# Shaping a nanobody against a UspA domain protein

The target is a UspA domain-containing protein from Actinomycetes, a member of the universal stress protein family. Its binding site spans two helices and a short loop, with a nonpolar patch bordered by acidic side chains.

Target sequence: MNGAFESTVERFGPPRHHTGRAILAGVDGSDTAMRAAAFAFGMARREGGRLIVAFVCRPSLGPAVAATVELDTAARLYEELREQIRAAAEELEVPVSFLKTFGDPYTALRDTADRSQVDTVVVGASQQAGHRFAGSVATKLIRTGHWPVLVVP

Starting nanobody (VHH) sequence: QVQLVESGGGLVQPGGSLRLSCAASGFTFRLYSFNWVRQPPGKGLEWVSGINAWDGRTVYADSVEGRFTIIRDNDKKMVYLQMTSLKTEDTAVYYCAKDVSLLIGPKRPRRIHEGQGTQVTVSS

Residues are numbered sequentially along each chain, without an antibody numbering scheme. All structures here are computed, so every effect on binding is a prediction rather than a measurement.

Initially, binder Trp54 lies across the nonpolar patch, while the first binding loop, including Thr28, Arg30 and Tyr32, reaches target Asp31 and Glu80. The third loop meets target Ala88 and Glu91. Each candidate mutates the best binder so far, called the parent, and its mutations carry forward only if it replaces that parent.

## The first loop and the acidic rim

The first candidate is Phe27Trp/Thr28Leu/Asp55Asn. In the parent, Phe27 grazes target Glu80, Thr28 hydrogen-bonds to it through both backbone and side chain, and Asp55 has no stable contact. Predicted affinity decreases, and the candidate cannot be placed reliably on the target. Leucine lacks threonine's hydroxyl, so a lost bond to Glu80 is one plausible cause.

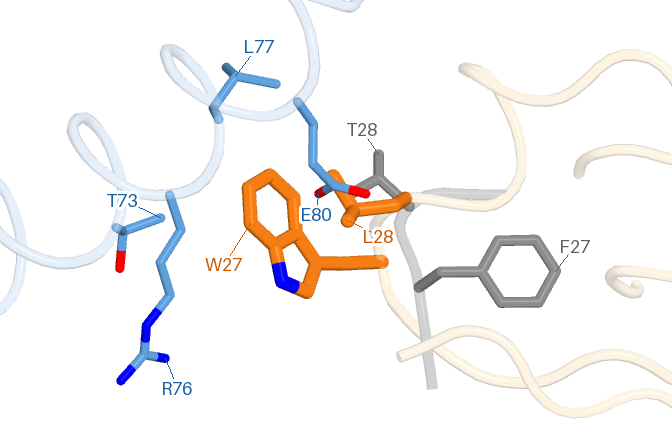
Phe27Trp/Thr28Leu is overlaid on the parent's pose, with old side chains gray, new ones orange, and target Thr73, Arg76, Leu77 and Glu80 blue. Throughout, dashed lines are the polar contacts of just the one model drawn; the text goes by what most predictions agree on, which may be fewer bonds.

Arg30Glu/Val100Tyr changes an arginine that forms a salt bridge with target Asp31 and a hydrogen bond to the Gly29 backbone, plus a valine that brushes target Gln84 and Ala87. The candidate is predicted to bind worse, with no dependable pose. Glutamate could repel Asp31, although the bulky tyrosine may also contribute.

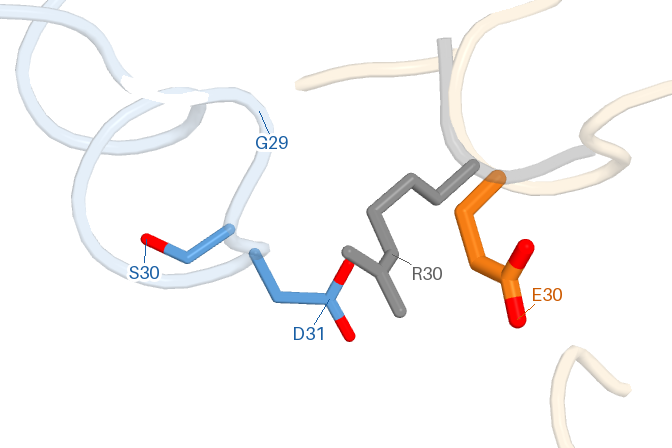
Arg30Glu is shown beside target Gly29, Ser30 and Asp31.

Phe27Val/Arg30Tyr/Ser101Val alters the light contact with target Glu80, the salt bridge to Asp31, and Ser101's hydrogen bond to target Glu91. Predicted binding is reduced. The new contacts are uncertain, but tyrosine has no positive charge and valine no hydroxyl, so links to both ends of the site may suffer.

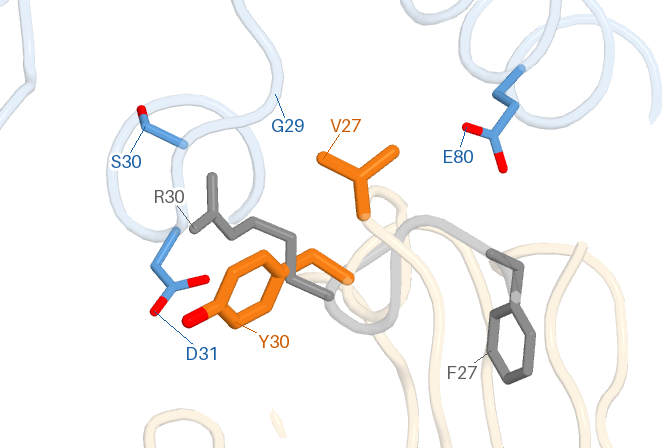
Phe27Val/Arg30Tyr is laid onto the parent's pose near target Gly29, Ser30, Asp31 and Glu80.

Arg30Gln/Leu31Ser/Tyr32Asn replaces the same arginine and the next two residues. Leu31 rests against target Met34, Glu80 and Leu81, and Tyr32 hydrogen-bonds to Glu80. Predicted affinity decreases sharply, and no reliable complex emerges. Giving up charge, nonpolar bulk and tyrosine's reach together probably leaves this loop little to hold on with.

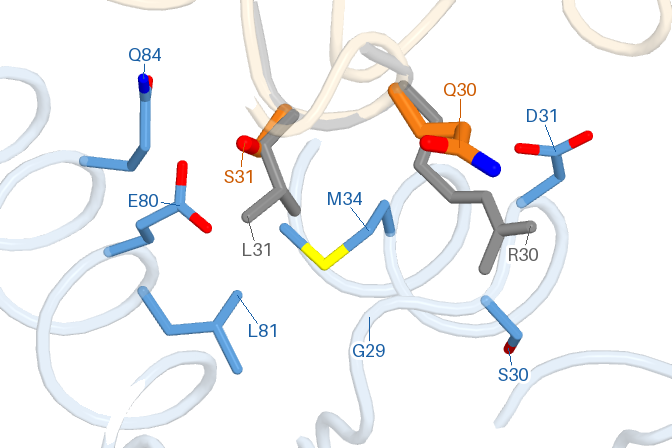
Arg30Gln/Leu31Ser is overlaid on the parent's pose, with target residues including Asp31, Met34, Glu80 and Leu81.

## The first and second loops across the helices

Arg30Gly/Trp54Tyr/Asp55Leu changes the salt-bridging arginine, the noncontacting Asp55, and the tryptophan that covers target Met34, Ala37, Ala38, Phe41, Gln84, Ile85 and Ala88. This candidate is predicted to bind worse, and its placement is unresolved. Losing the arginine or shrinking the ring could matter, but the mutations cannot be judged separately.

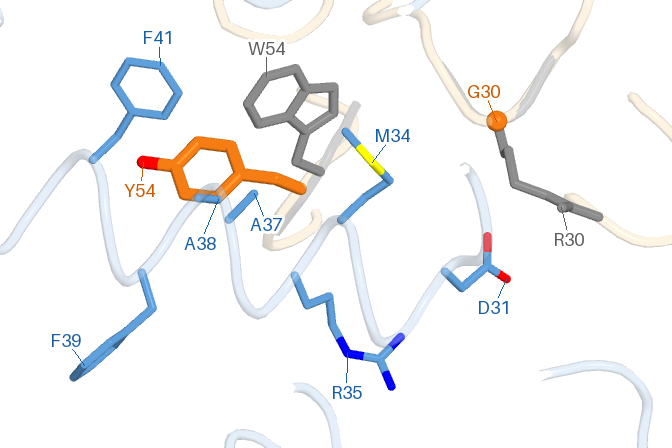
Arg30Gly/Trp54Tyr is laid onto the parent's pose along the target helix bearing Asp31, Met34, Ala38 and Phe41.

In Thr28Ser/Tyr32Asn, both original side chains hydrogen-bond to target Glu80. Predicted binding is reduced, with no trustworthy pose. Both replacements can still donate hydrogen bonds, which suggests that shape and reach matter as well as polarity.

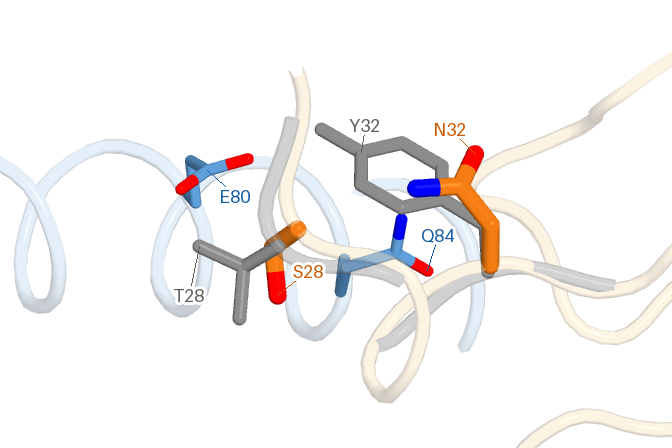
Thr28Ser/Tyr32Asn is superimposed on the parent's pose beside target Glu80 and Gln84.

Ala53Gly/Trp54Tyr changes an alanine without lasting target contact and the tryptophan spanning both helices. Predicted affinity increases greatly, and this candidate becomes the parent. Gly53 just reaches target Asp31, while Tyr54 lies along one helix, against Asp31, Met34, Arg35 and Ala38. Binder Leu102 now covers much of the tryptophan's former patch, and the backbone of binder Ser101 bonds to target Gln84. Binder Leu31 trades target Met34 for Gly29, and binder Asn74 loses its hydrogen bond to target Asp31.

Glycine's flexibility may let the smaller ring settle aside and admit the third loop. Trp54Tyr also appears in the rejected Arg30Gly/Trp54Tyr/Asp55Leu, so the accompanying residues seem to matter.

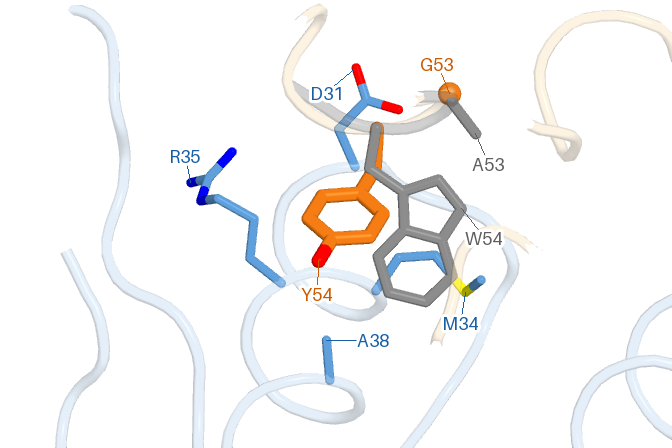
Ala53Gly/Trp54Tyr is shown with target Asp31, Met34, Arg35 and Ala38, with the old binder laid onto the new pose.

## The third loop and the nonpolar patch

Ser101Asn/Gly105Asn/Ile112Asp changes the serine whose backbone bonds to target Gln84, and two residues with no persistent contact. Against the new parent, predicted binding is greatly reduced. No pose is reliable, and the contacts offer little explanation; a change in loop shape is possible.

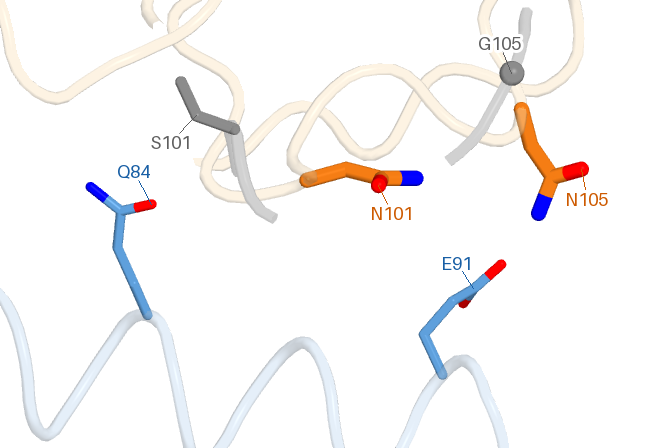
Ser101Asn/Gly105Asn is overlaid on the parent's pose near target Gln84 and Glu91.

Next comes Phe27Trp/Tyr32Pro/Leu103Ile. Phe27 skims target Glu80, Tyr32 bonds to Glu80 and leans on Gln84, and Leu103 meets target Ala88, Glu91 and Leu92. The candidate is predicted to bind far worse, without a clear bound arrangement. Proline removes the tyrosine's hydrogen bond and constrains the backbone, while isoleucine's branching may fit poorly.

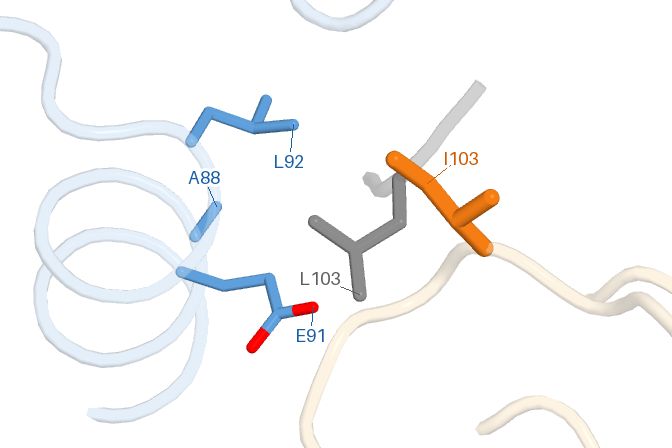
Leu103Ile is laid onto the parent's pose beside target Ala88, Glu91 and Leu92.

Tyr32Val/Gly53Glu/Leu103Phe revisits those tyrosine and leucine contacts, along with the glycine next to target Asp31. Predicted affinity decreases steeply, and the new contacts cannot be assigned. Valine's side chain cannot hydrogen-bond to target Glu80, glutamate may repel Asp31, and phenylalanine may crowd the helix.

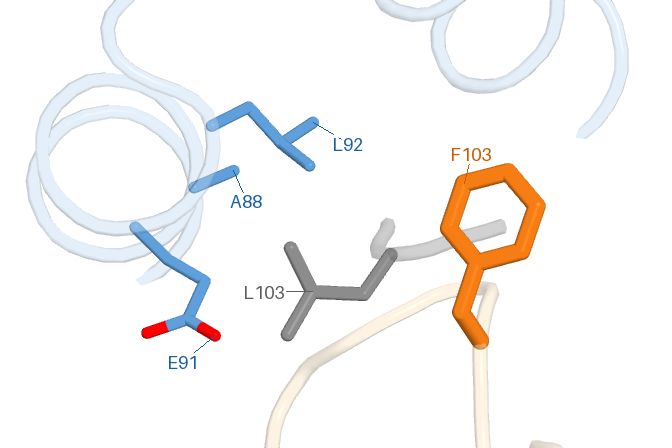
Leu103Phe is superimposed on the parent's pose with target Ala88, Glu91 and Leu92.

Ser101Asn/Leu102Phe changes the serine bonded to target Gln84 and the leucine nestled among target Met34, Ala37, Ala38, Gln84, Ile85 and Ala88. Predicted binding is much reduced. Asn101 keeps the backbone bond, and Phe102 occupies much the same patch, gaining target Phe41 but losing Gln84. Binder Leu103 loses target Ala88. The ring may disturb its neighbour, though these modest shifts hardly explain so large an effect.

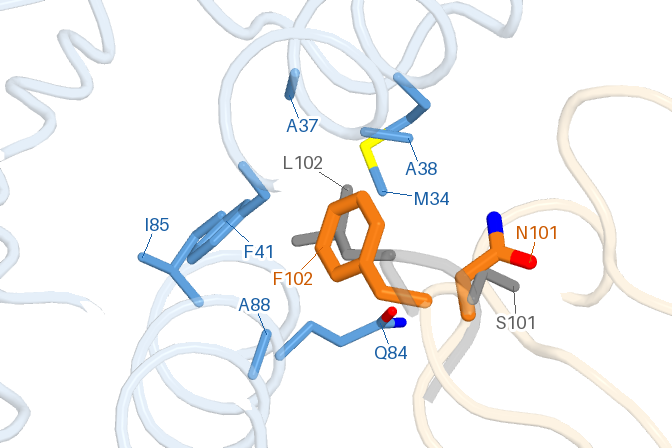
Ser101Asn/Leu102Phe is shown among target Met34, Ala37, Ala38, Phe41, Gln84, Ile85 and Ala88.

## Binder Leu31 and the target's leucines

Thr28His/Leu31Gln/Arg110His replaces the threonine bonded to target Glu80, the leucine lying against target Gly29, Leu77, Glu80 and Leu81, and an arginine with no regular target partner. The candidate is predicted to bind much worse and has no settled pose. Glutamine probably suits the target's leucines poorly, and histidine may not reproduce threonine's bonding geometry.

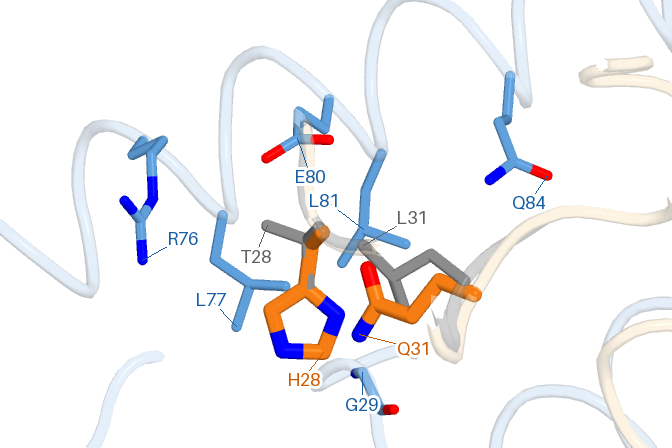
Thr28His/Leu31Gln is overlaid on the parent's pose, with target residues including Leu77, Glu80 and Leu81.

Leu31Asn/Tyr32Gln/Ile104Tyr alters the same leucine, the tyrosine bonded to target Glu80, and an isoleucine that grazes target Ala38. There is a large decrease in predicted affinity, and the bound geometry is uncertain. Another polar replacement at binder position 31 fits a need for nonpolar packing there, although either accompanying mutation could be responsible.

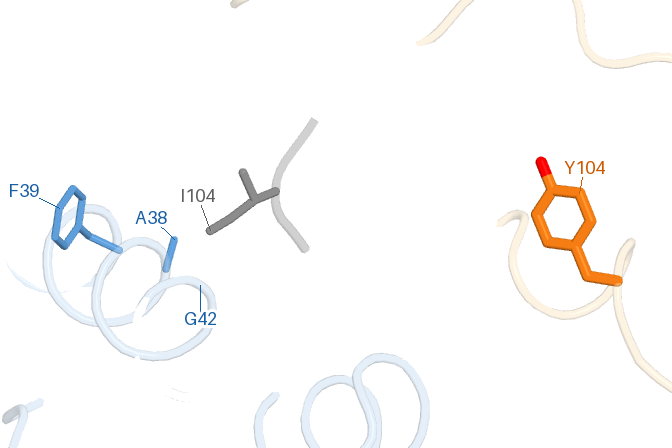
Ile104Tyr is laid onto the parent's pose near target Ala38, Phe39 and Gly42.

Leu31Phe/Gly53Asp/Leu102Ile changes the residues facing target Leu77 and Leu81, Asp31, and the central patch, respectively. Predicted binding is strongly reduced, with no convincing placement. Both leucine replacements stay nonpolar, so shape may be the difficulty. Aspartate, like glutamate earlier, could also repel target Asp31.

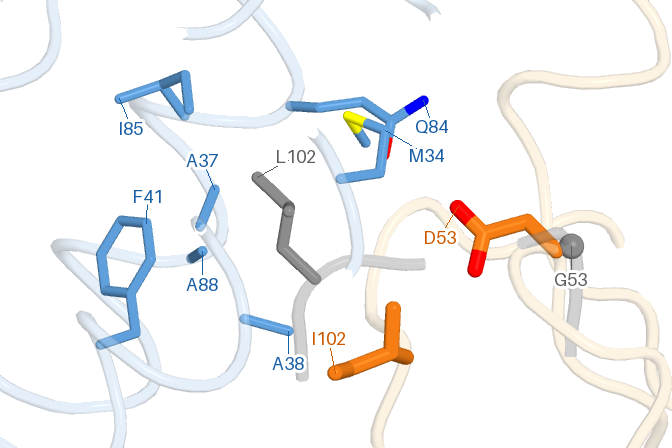
Gly53Asp/Leu102Ile is superimposed on the parent's pose, with target residues including Met34, Ala38, Phe41 and Ile85.

## The third loop and its surroundings

Ser101Gly/Leu103Ile replaces the serine bonded to target Gln84 and the leucine touching target Ala88, Glu91 and Leu92. Predicted affinity decreases substantially, and no dependable pose results. Glycine can still make a backbone bond but may loosen the loop, while isoleucine branches closer to the backbone and may pack differently.

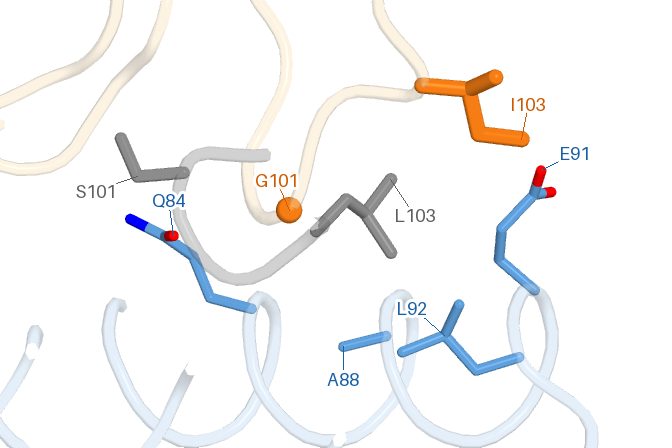
Ser101Gly/Leu103Ile is overlaid on the parent's pose beside target Gln84, Ala88, Glu91 and Leu92.

In Gly53Ala/Ile104Leu/Ile112Leu, the original glycine brushes target Asp31, Ile104 brushes target Ala38, and Ile112 has no stable contact. The candidate is predicted to bind far worse. None of the replacements holds a target contact. Binder Val100 gains packing with target Ala87 and binder Ser101 adds a hydrogen bond to target Gln84, but binder Tyr32 loses its bond to target Glu80 and binder Tyr54 leaves target Ala38. Restoring the methyl at position 53 may shift the loops, though that mutation is not isolated.

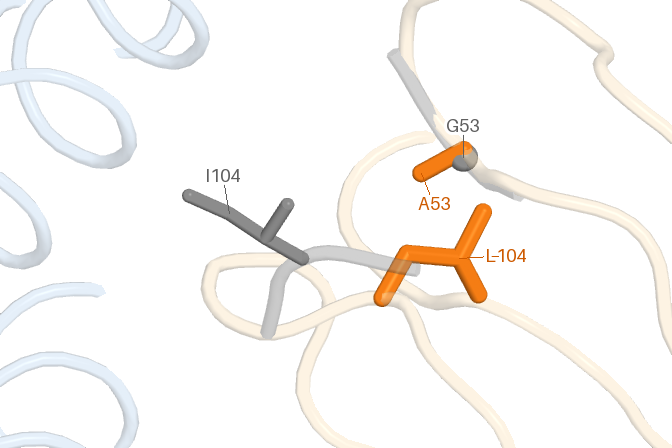
Gly53Ala/Ile104Leu is shown with the old binder laid onto the new pose and no target residue near enough to draw.

Phe27Asn/Val100Thr changes a ring in slight contact with target Glu80 and a valine resting on target Gln84. Predicted binding is greatly reduced, and the pose is unresolved. Such limited contacts explain little; these nonpolar residues may help support the binder's own loops.

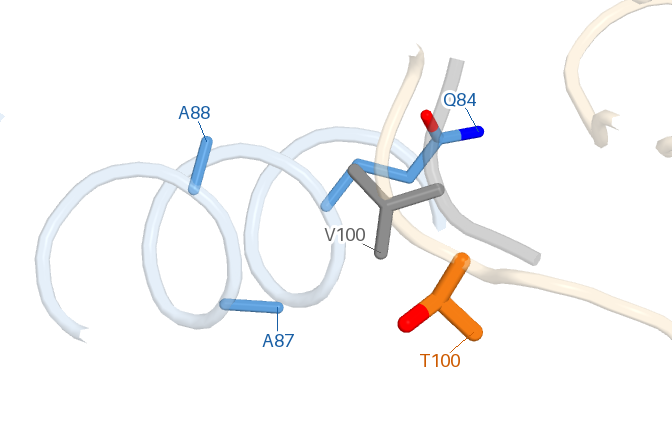
Val100Thr is laid onto the parent's pose near target Gln84, Ala87 and Ala88.

Ser33Pro/Leu102Phe/Lys107Arg changes the leucine in the central patch and two residues without lasting target contacts. Predicted affinity increases greatly, making this the new parent. Arg107 forms a salt bridge with target Glu91. Phe102 meets target Met34 and Gln84 and bonds to Gln84 through its own backbone, while Pro33 has no consistent contact. Binder Leu31 regains target Met34, binder Tyr32 adds packing against target Glu80, and binder Leu103 leaves target Glu91. Binder Ser101 exchanges its backbone bond for one to the backbone of target Gln84.

The salt bridge plausibly helps, and proline may steady the first loop. Since Leu102Phe also occurs in the rejected pairing with Ser101Asn, the ring alone cannot take the credit.

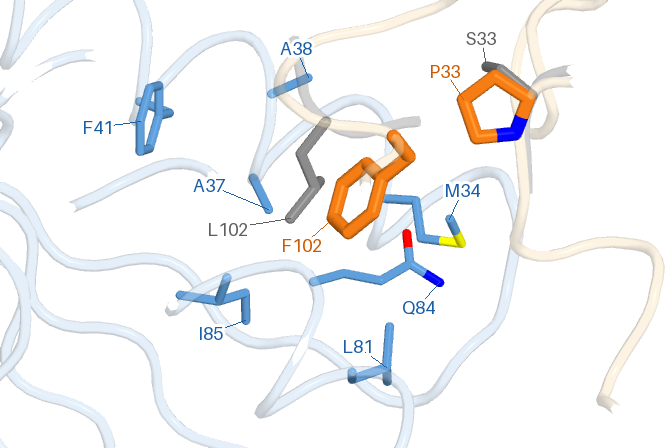
Ser33Pro/Leu102Phe is shown with target residues including Met34, Phe41, Leu81, Gln84 and Ile85.

## The whole interface

The best design overall carries Ser33Pro/Ala53Gly/Trp54Tyr/Leu102Phe/Lys107Arg. It is predicted to bind far better than the starting nanobody, and its interface is modelled with confidence.

Final sequence: QVQLVESGGGLVQPGGSLRLSCAASGFTFRLYPFNWVRQPPGKGLEWVSGINGYDGRTVYADSVEGRFTIIRDNDKKMVYLQMTSLKTEDTAVYYCAKDVSFLIGPRRPRRIHEGQGTQVTVSS

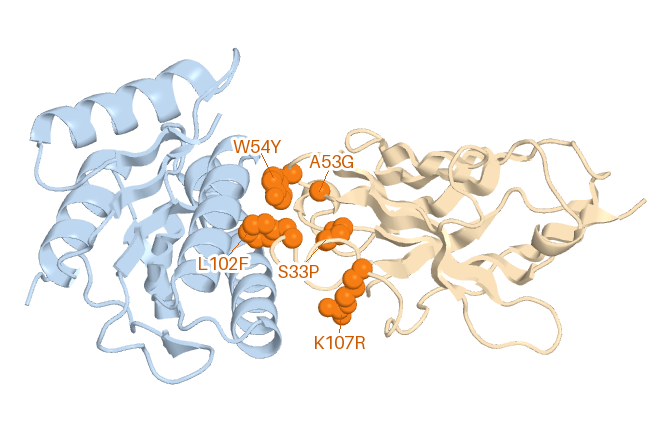
The final complex shows the target in pale blue and the binder in pale orange, with side chains that differ from the start as orange spheres.

The predictions favor nonpolar packing shared among the binder's loops. Leu31 meets target Met34, Leu77 and Leu81; Tyr54 lies on target Met34, Arg35 and Ala38; and Phe102 meets target Met34 and Gln84. Leu103 now covers target Ala38, Phe41, Ile85 and Ala88, with binder Ile104 alongside on target Ala88 and Glu91.

Around this core, they favor well-placed hydrogen-bond donors and positive charge: binder Thr28 and Tyr32 for target Glu80, Ser101 for the backbone of target Gln84, Arg30 for the backbone of target Gly29, and Arg107 for target Glu91. Glycine at binder position 53 and proline at 33 may help through loop shape.

Within the binder, the predictions disfavor acidic residues at 30 or 53, polar residues at 31, smaller replacements for Tyr32, and isoleucine at 102 or 103. Every candidate combines mutations, so these preferences are inferences from combinations, and a side chain's value may depend on its neighbours.